Scientist: A phenylalanine sits in a loop at this site. What protein is it part of, and what is the starting binder?

Colleague: The target is a Streptomyces recombinase family protein, possibly just one domain: MLRRAQLETVLRGVAGEKRVALYVLVGFRQDAAPRLASAQALATRRGWTVADRTFDVTGPTDPATRPQLARLLAAARRGEIHGILAASRVDISDNDREYEAMLEQIRTLGAGLALAREENVL

Scientist: And the binder is this 64-residue minibinder: SLSKEERKQIKKEAYLEVGAEFMKLLKKEGGDIEEVYKKFKKEGALEKFQKAYERIAKKYEAKQ

Here is the predicted structure of the unmutated complex.
Amino acid sequence: MLRRAQLETVLRGVAGEKRVALYVLVGFRQDAAPRLASAQALATRRGWTVADRTFDVTGPTDPATRPQLARLLAAARRGEIHGILAASRVDISDNDREYEAMLEQIRTLGAGLALAREENVL
Amino acid sequence: SLSKEERKQIKKEAYLEVGAEFMKLLKKEGGDIEEVYKKFKKEGALEKFQKAYERIAKKYEAKQ
């Protein structure tokens, strides 16, 4: 099943304002702004409303342990956002099992995930 | 000495510890997360990470 990058499908079903949150994972030497700008550019190009911009500084830990990502999942559960927009897959996880688990959790909430880097590969 | 796998795990634990400190600062100050993060970095976030790494590494070495 192709569940990756399903945010566009979810948003087609949204009447009215399409709300997303930008999320990246940063370390202490990096600036969050350039990575968030990559995600913002995709949202702007698609006409999606950016309802939140945030990031975790936990390094490459299990996505389930990240406080800002957890906050966004809670917002999705409440219907406040329809999806999460990251700069690339590594903002979620480079571990296939962790990545697929997060995709399924987001899907179960009725939301989607999109990646700006995947959009820019071509 | 510490294995490659042990060093990766220590790094993750140090990140989690320092990340928790950032979350406390964010809650205390409120406002723009990006501005709080810049302040956190300027106030020695990397040094905090290095100290946490060293402390946790000693615990792993003590188990050998």
């Amino acid at each position: 099943m192709l569940r990756r990058a399903q945010l566009e499908t979810v948003l087609r079903g949204v009447a009215g304002e399409k709300r997303v949150a930008l999320y990246v994972l940063v370390g202490f030497r990096q600036d969050a702004a350039p990575r968030l700008a990559s995600a913002q550019a995709l949202a702007t190009r698609r006409g999606w409303t950016v309802a939140d911009r945030t990031f975790d500084v936990t390094g490459p830990t299990d996505p389930a342990t990240r406080p800002q990502l957890a906050r966004l999942l809670a917002a999705a559960r409440r219907g406040e956002i329809h999806g999460i927009l990251a700069a690339s897959r590594v903002d979620i996880s480079d571990n296939d099992r962790e990545y697929e688990a997060m995709l399924e959790q987001i899907r179960t909430l009725g939301a989607g995930l999109a990646l700006a880097r995947e959009e820019n590969v071509l | 000495s510490l294995s490659k796998e042990e060093r990766k795990q220590i790094k993750k634990e140090a990140y989690l510890e320092v990340g928790a400190e950032f979350m406390k600062l964010l809650k205390k100050e409120g406002g723009d997360i990006e501005e709080v993060y810049k302040k956190f970095k300027k106030e020695g976030a990397l040094e905090k990470f290095q100290k946490a790494y060293e402390r946790i590494a000693k615990k792993y070495e003590a188990k050998q």

Colleague: Yes. All structures and binding effects here are computed, and none is measured. That phenylalanine is the target's F28, surrounded by Y15 and V18 from the binder's first helix, F40 from its second, and A45 and F49 from its third.

Scientist: What does K12V/M23I do to the binder's first helix?

Colleague: The mutant is predicted to bind far worse, with no reliable placement on the target. K12 grazes the target's P60 and T61, while M23 rests against P67 and Q68. Both substitutions replace long, flexible side chains with shorter, branched ones, which may not reach as well.

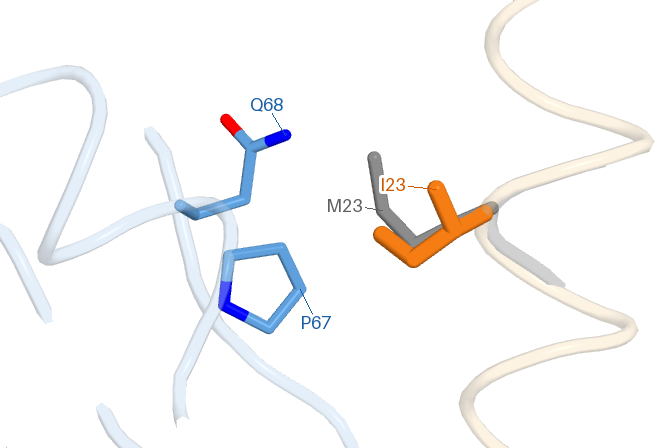
M23I overlaid on the earlier pose near P67 and Q68, with the old side chain gray, the new one orange and target residues blue. Only one of the repeated predictions is pictured each time, with dashes for its possible hydrogen bonds; the description keeps to bonds found in a majority of the models.

Scientist: And G19S/L46W?

Colleague: That is predicted to bind more tightly, and becomes the running best. In the first helix, G19 only brushes the target's V57, whereas serine settles against V57 and T58. In the third, tryptophan lies against the target's R29, which leucine hardly reaches. Both plausibly fill spare room, though their contributions can't be separated.

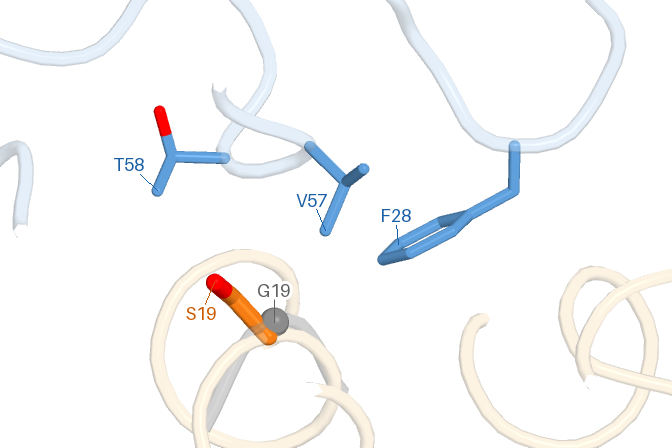
G19S beside the target's F28, V57 and T58.

Scientist: What about moving a hydroxyl, with Y15F/F22Y?

Colleague: Predicted binding is much weaker, and no dependable pose emerges. Y15 lies across the target's F28, T58, G59 and P60, and F22, further along the helix, covers V57. Removing one hydroxyl might cost a polar interaction, or adding the other might bury it unpaired, but the contacts don't settle this.

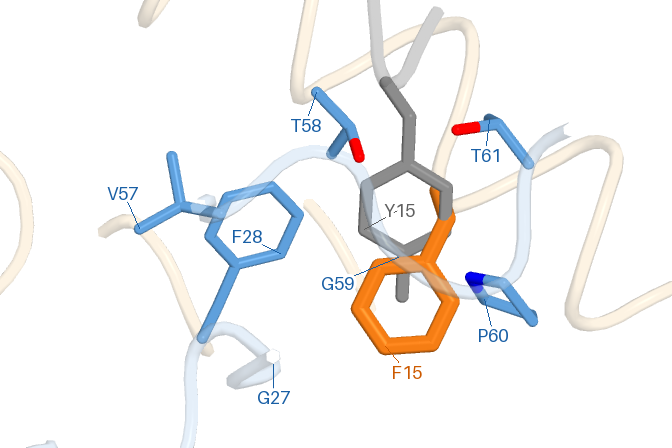
Y15F with the target's F28 and the stretch from V57 to T61.

Scientist: How does S19D/E34Q fare?

Colleague: It is predicted to bind far worse, and its position on the target is uncertain. Aspartate brings a charge to where serine meets V57 and T58. In the second helix, E34 touches the target's L36 and forms a salt bridge with R53, which neutral glutamine cannot reproduce. Either could be costly.

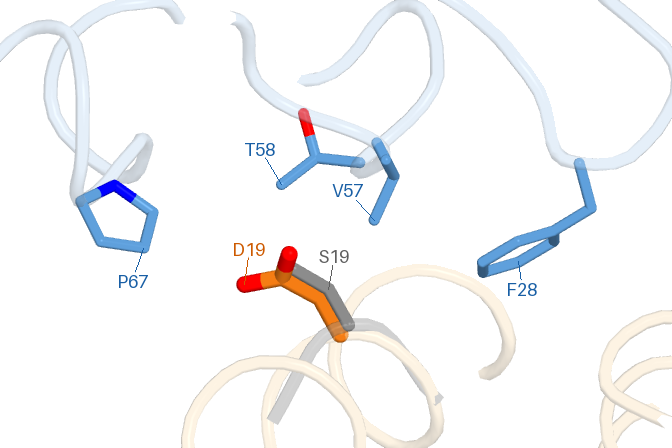
S19D near the target's V57, T58 and P67.

Scientist: What happens with R7K/Y37F?

Colleague: This mutant is predicted to bind better and takes over as the running best, keeping S19 and W46. Neither residue at position 7 touches the target consistently. In the second helix, F37 keeps tyrosine's contacts with the target's V26, F28, F55 and V57, but gives up a hydrogen bond to the G27 backbone. The binder's K41 also gains contact with F28. A plain ring may suit this hydrophobic patch, although Y37F isn't tested alone.

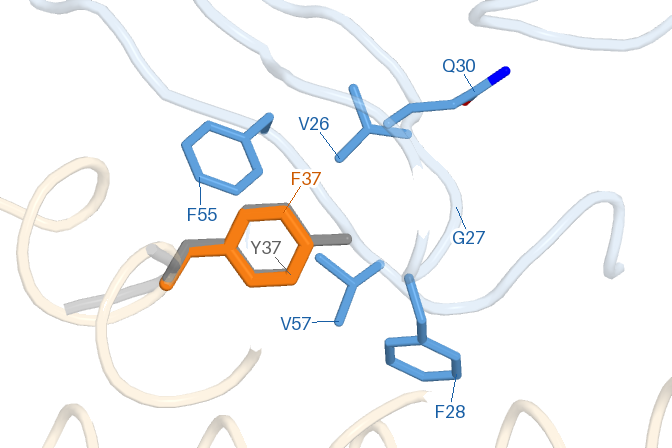
Y37F among the target's V26, G27, F28, Q30, F55 and V57.

Scientist: Suppose two side chains grow, in M23W/A45L?

Colleague: The prediction is much weaker binding, without a trustworthy pose. M23 now leans on the target's P67, and little A45 sits directly against F28. Tryptophan or leucine could crowd those surfaces and hold the binder away.

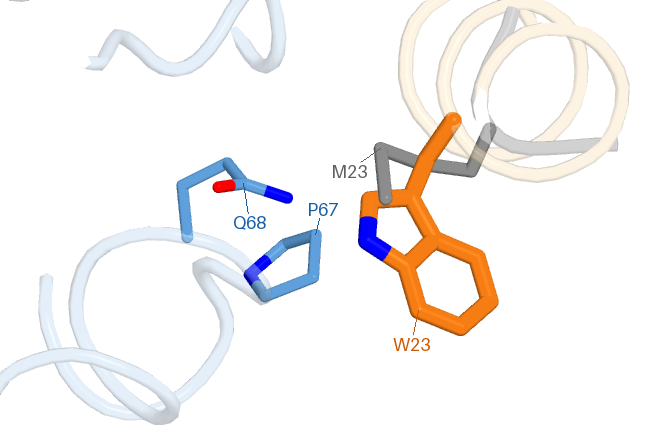
M23W overlaid on the earlier pose beside the target's P67 and Q68.

Scientist: And Y15L/V18Y?

Colleague: It is predicted to bind far worse, with no clear docking arrangement. Both binder positions touch F28. Shifting the aromatic ring a turn along the helix may uncover the target's T58 to P60 stretch while forcing bulk into a space that fits valine.

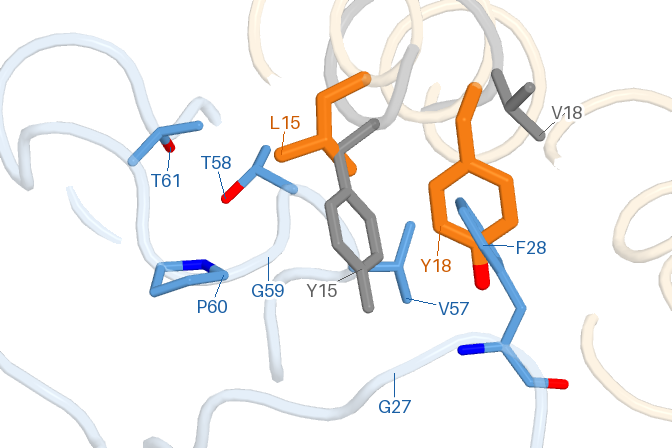
Y15L and V18Y overlaid on the earlier pose near the target's F28 and V57 to T61.

Scientist: What if that leucine comes in Y15L/A45D?

Colleague: Much weaker binding is predicted here too, and the pose is unresolved. Besides losing the ring at 15, the binder puts a carboxylate where alanine meets F28. Shielding a charge from water against a hydrophobic ring is usually expensive.

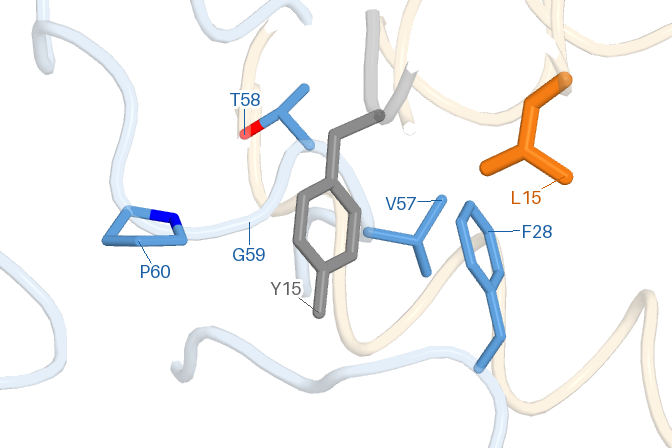
Y15L overlaid on the earlier pose with the target's F28 and V57 to P60.

Scientist: What comes of V18E/W46E?

Colleague: The mutant is predicted to bind far more weakly and finds no convincing pose. V18 gives F28 a nonpolar neighbor, and W46 offers R29 a broad face. Glutamate could in principle pair with that arginine, but any such gain seems insufficient to offset replacing both hydrophobic side chains.

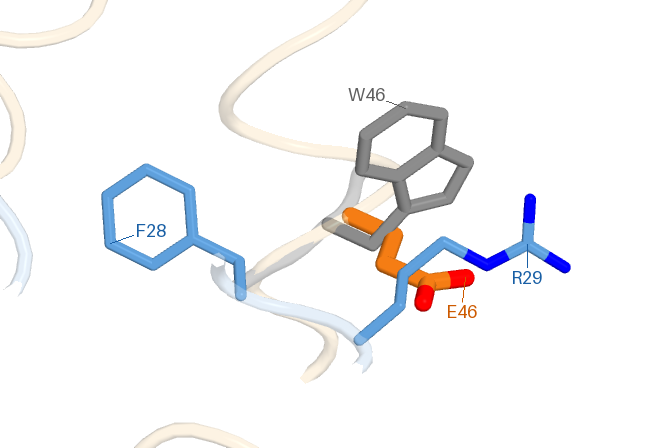
W46E overlaid on the earlier pose beside the target's F28 and R29.

Scientist: How about F40V/A45S?

Colleague: Predicted binding is far worse, with no reliable model of the complex. Both residues help enclose the target's F28. Valine removes a ring from that enclosure and serine adds polarity, so the pocket probably becomes looser and less hydrophobic.

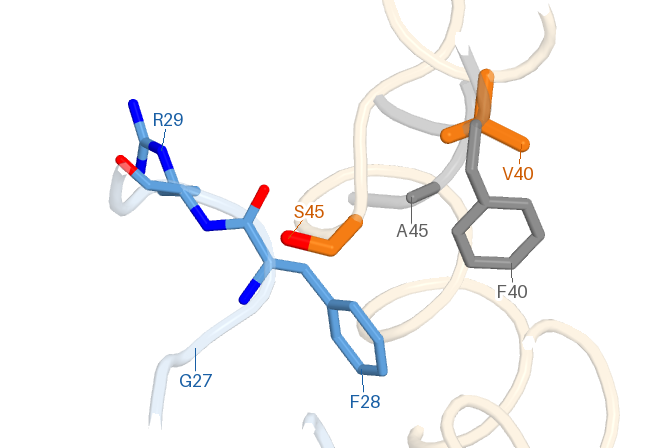
A45S and F40V overlaid on the earlier pose around the target's G27, F28 and R29.

Scientist: Where does M23F/E34A land?

Colleague: It is predicted to bind worse than the running best. F23 reaches the target's V57 and Q68 as well as P67. But A34 loses the R53 salt bridge and scarcely meets F55, which glutamate rests against. The binder's L16 also loses contact with T58, and K41 its salt bridge with the target's D31. Those losses may outweigh the added packing.

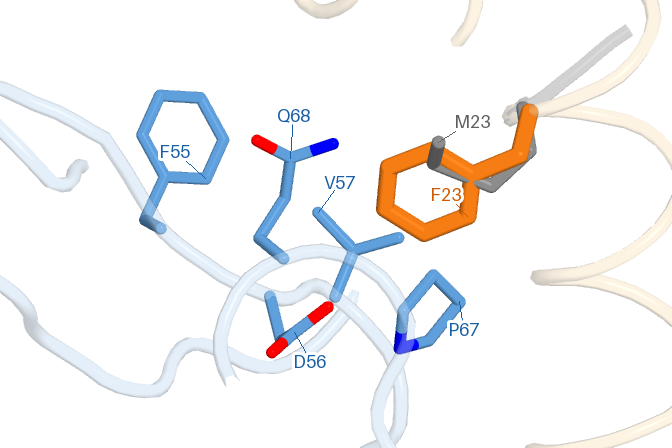
M23F near the target's F55, D56, V57, P67 and Q68.

Scientist: And E34Y/F40H?

Colleague: That pair is predicted to bind much more weakly. Y34 lies against the target's A33, L36 and F55, but the bridge to R53 is gone, as is the one between K41 and D31. H40 still touches F28, with a smaller, more polar ring. Lost charge pairing and a poorer pocket could both contribute.

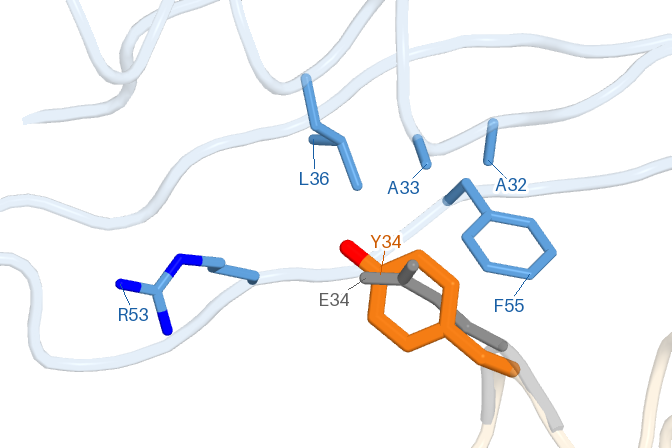
E34Y beside the target's A32, A33, L36, R53 and F55.

Scientist: What does Y15L/W46H give?

Colleague: Far worse predicted binding. L15 still reaches F28 and T58 but loses G59 and P60, while H46 meets R29 with a smaller ring than tryptophan's. Every mutant carrying Y15L fares badly, which suggests tyrosine's reach matters, though another substitution always accompanies it.

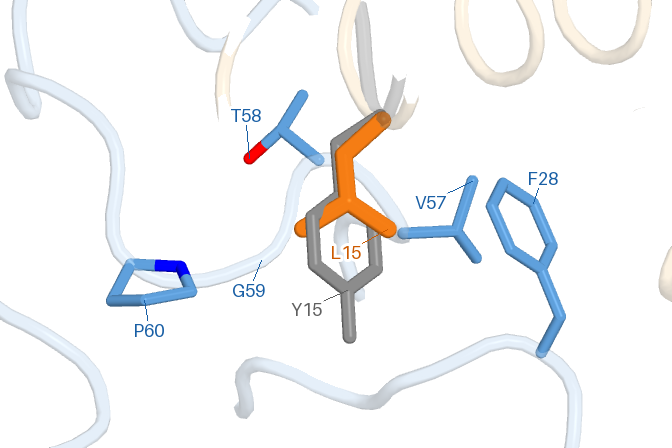
Y15L with the target's F28 and V57 to P60.

Scientist: What about S19I/M23D?

Colleague: It is predicted to bind much worse, and cannot be placed with confidence. Isoleucine may be too large for serine's spot against V57 and T58. Aspartate, meanwhile, is charged and shorter than methionine, so it may lose the contact with P67.

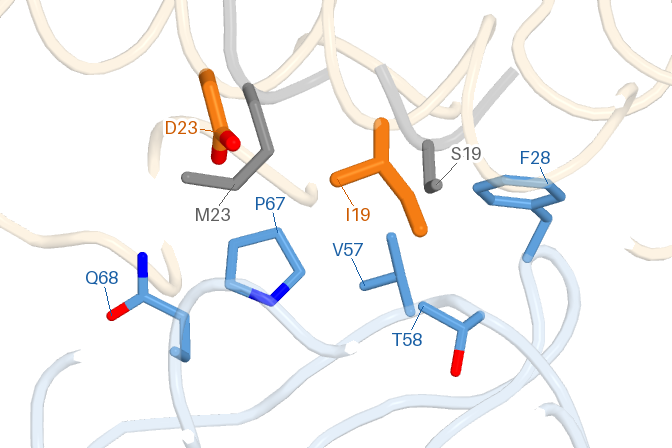
S19I and M23D near the target's F28, V57, T58, P67 and Q68.

Scientist: And F22E/E34D?

Colleague: The mutant is predicted to bind far more weakly, with no settled pose. F22E replaces the ring covering the target's V57 with a charge. E34D keeps its charge but shortens the side chain, possibly too much to reach R53.

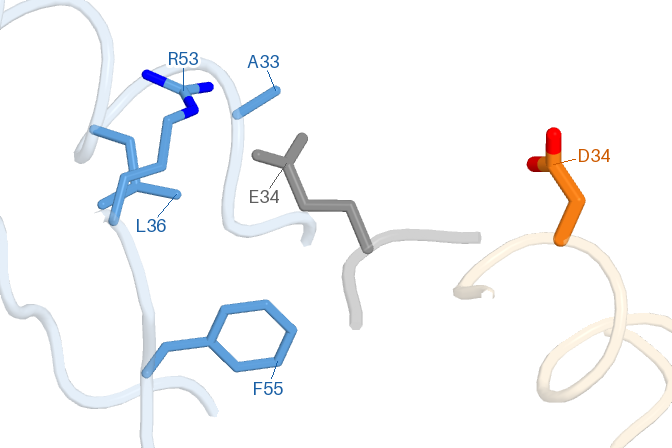
E34D overlaid on the earlier pose near the target's A33, L36, R53 and F55.

Scientist: How does M23E/K38E do?

Colleague: It is predicted to bind more tightly, making it the running best. E23 keeps the contact with the target's P67 and adds a hydrogen bond to Q68, perhaps because it is both polar and long enough. Yet it also lies near the like-charged D56. In the second helix, K38 has no consistent target contact, and E38 sits near another negative residue, the target's D31. The hydrogen bond may help, but the contacts don't fully explain the gain.

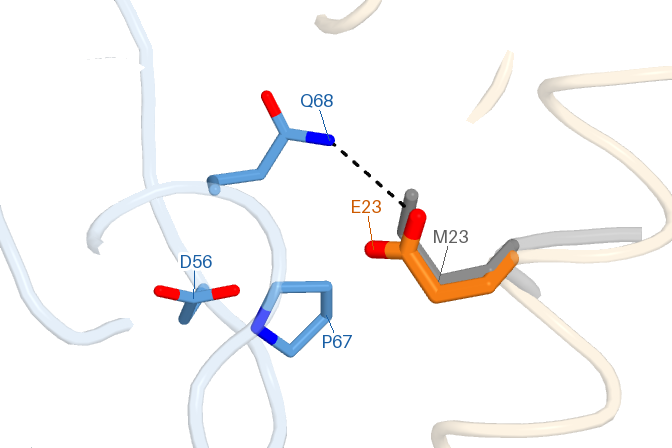
M23E beside the target's D56, P67 and Q68.

Scientist: Which design is best overall?

Colleague: That one, carrying R7K/G19S/M23E/Y37F/K38E/L46W. It is predicted to bind far better than the start, with a confidently modelled interface: SLSKEEKKQIKKEAYLEVSAEFEKLLKKEGGDIEEVFEKFKKEGAWEKFQKAYERIAKKYEAKQ

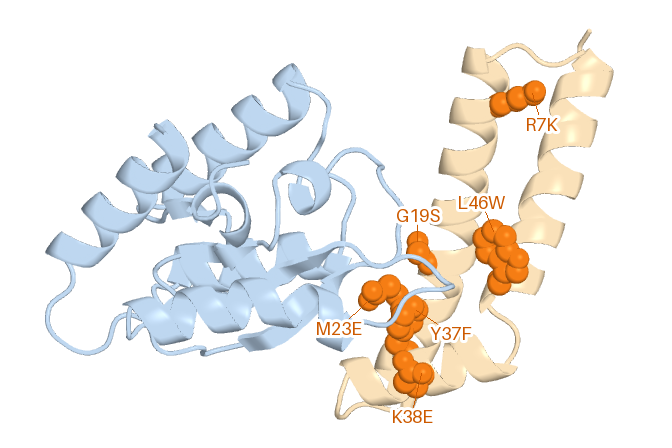
The final complex, with the target pale blue, the binder pale orange and side chains that differ from the start as orange spheres.

Scientist: So what does this target want from a binder?

Colleague: The predictions favor a snug, largely hydrophobic enclosure for its F28, built from the binder's Y15, V18, F37, F40, A45 and F49, with K41 alongside pairing with D31. They favor tyrosine at 15 to span the loop out to P60, a plain ring at 37 against V26, F55 and V57, and another at 22 over V57. Around that core, they favor a small serine at 19, tryptophan at 46 against R29, and glutamate at 23 reaching Q68. Keeping E34 also looks prudent, although its bridge to R53 isn't among the final model's contacts.

They disfavor added charge or polarity against F28, smaller side chains at 15 or 40, and bulk at 18, 19 or 45. Since every substitution comes paired with another, each of these preferences remains an inference.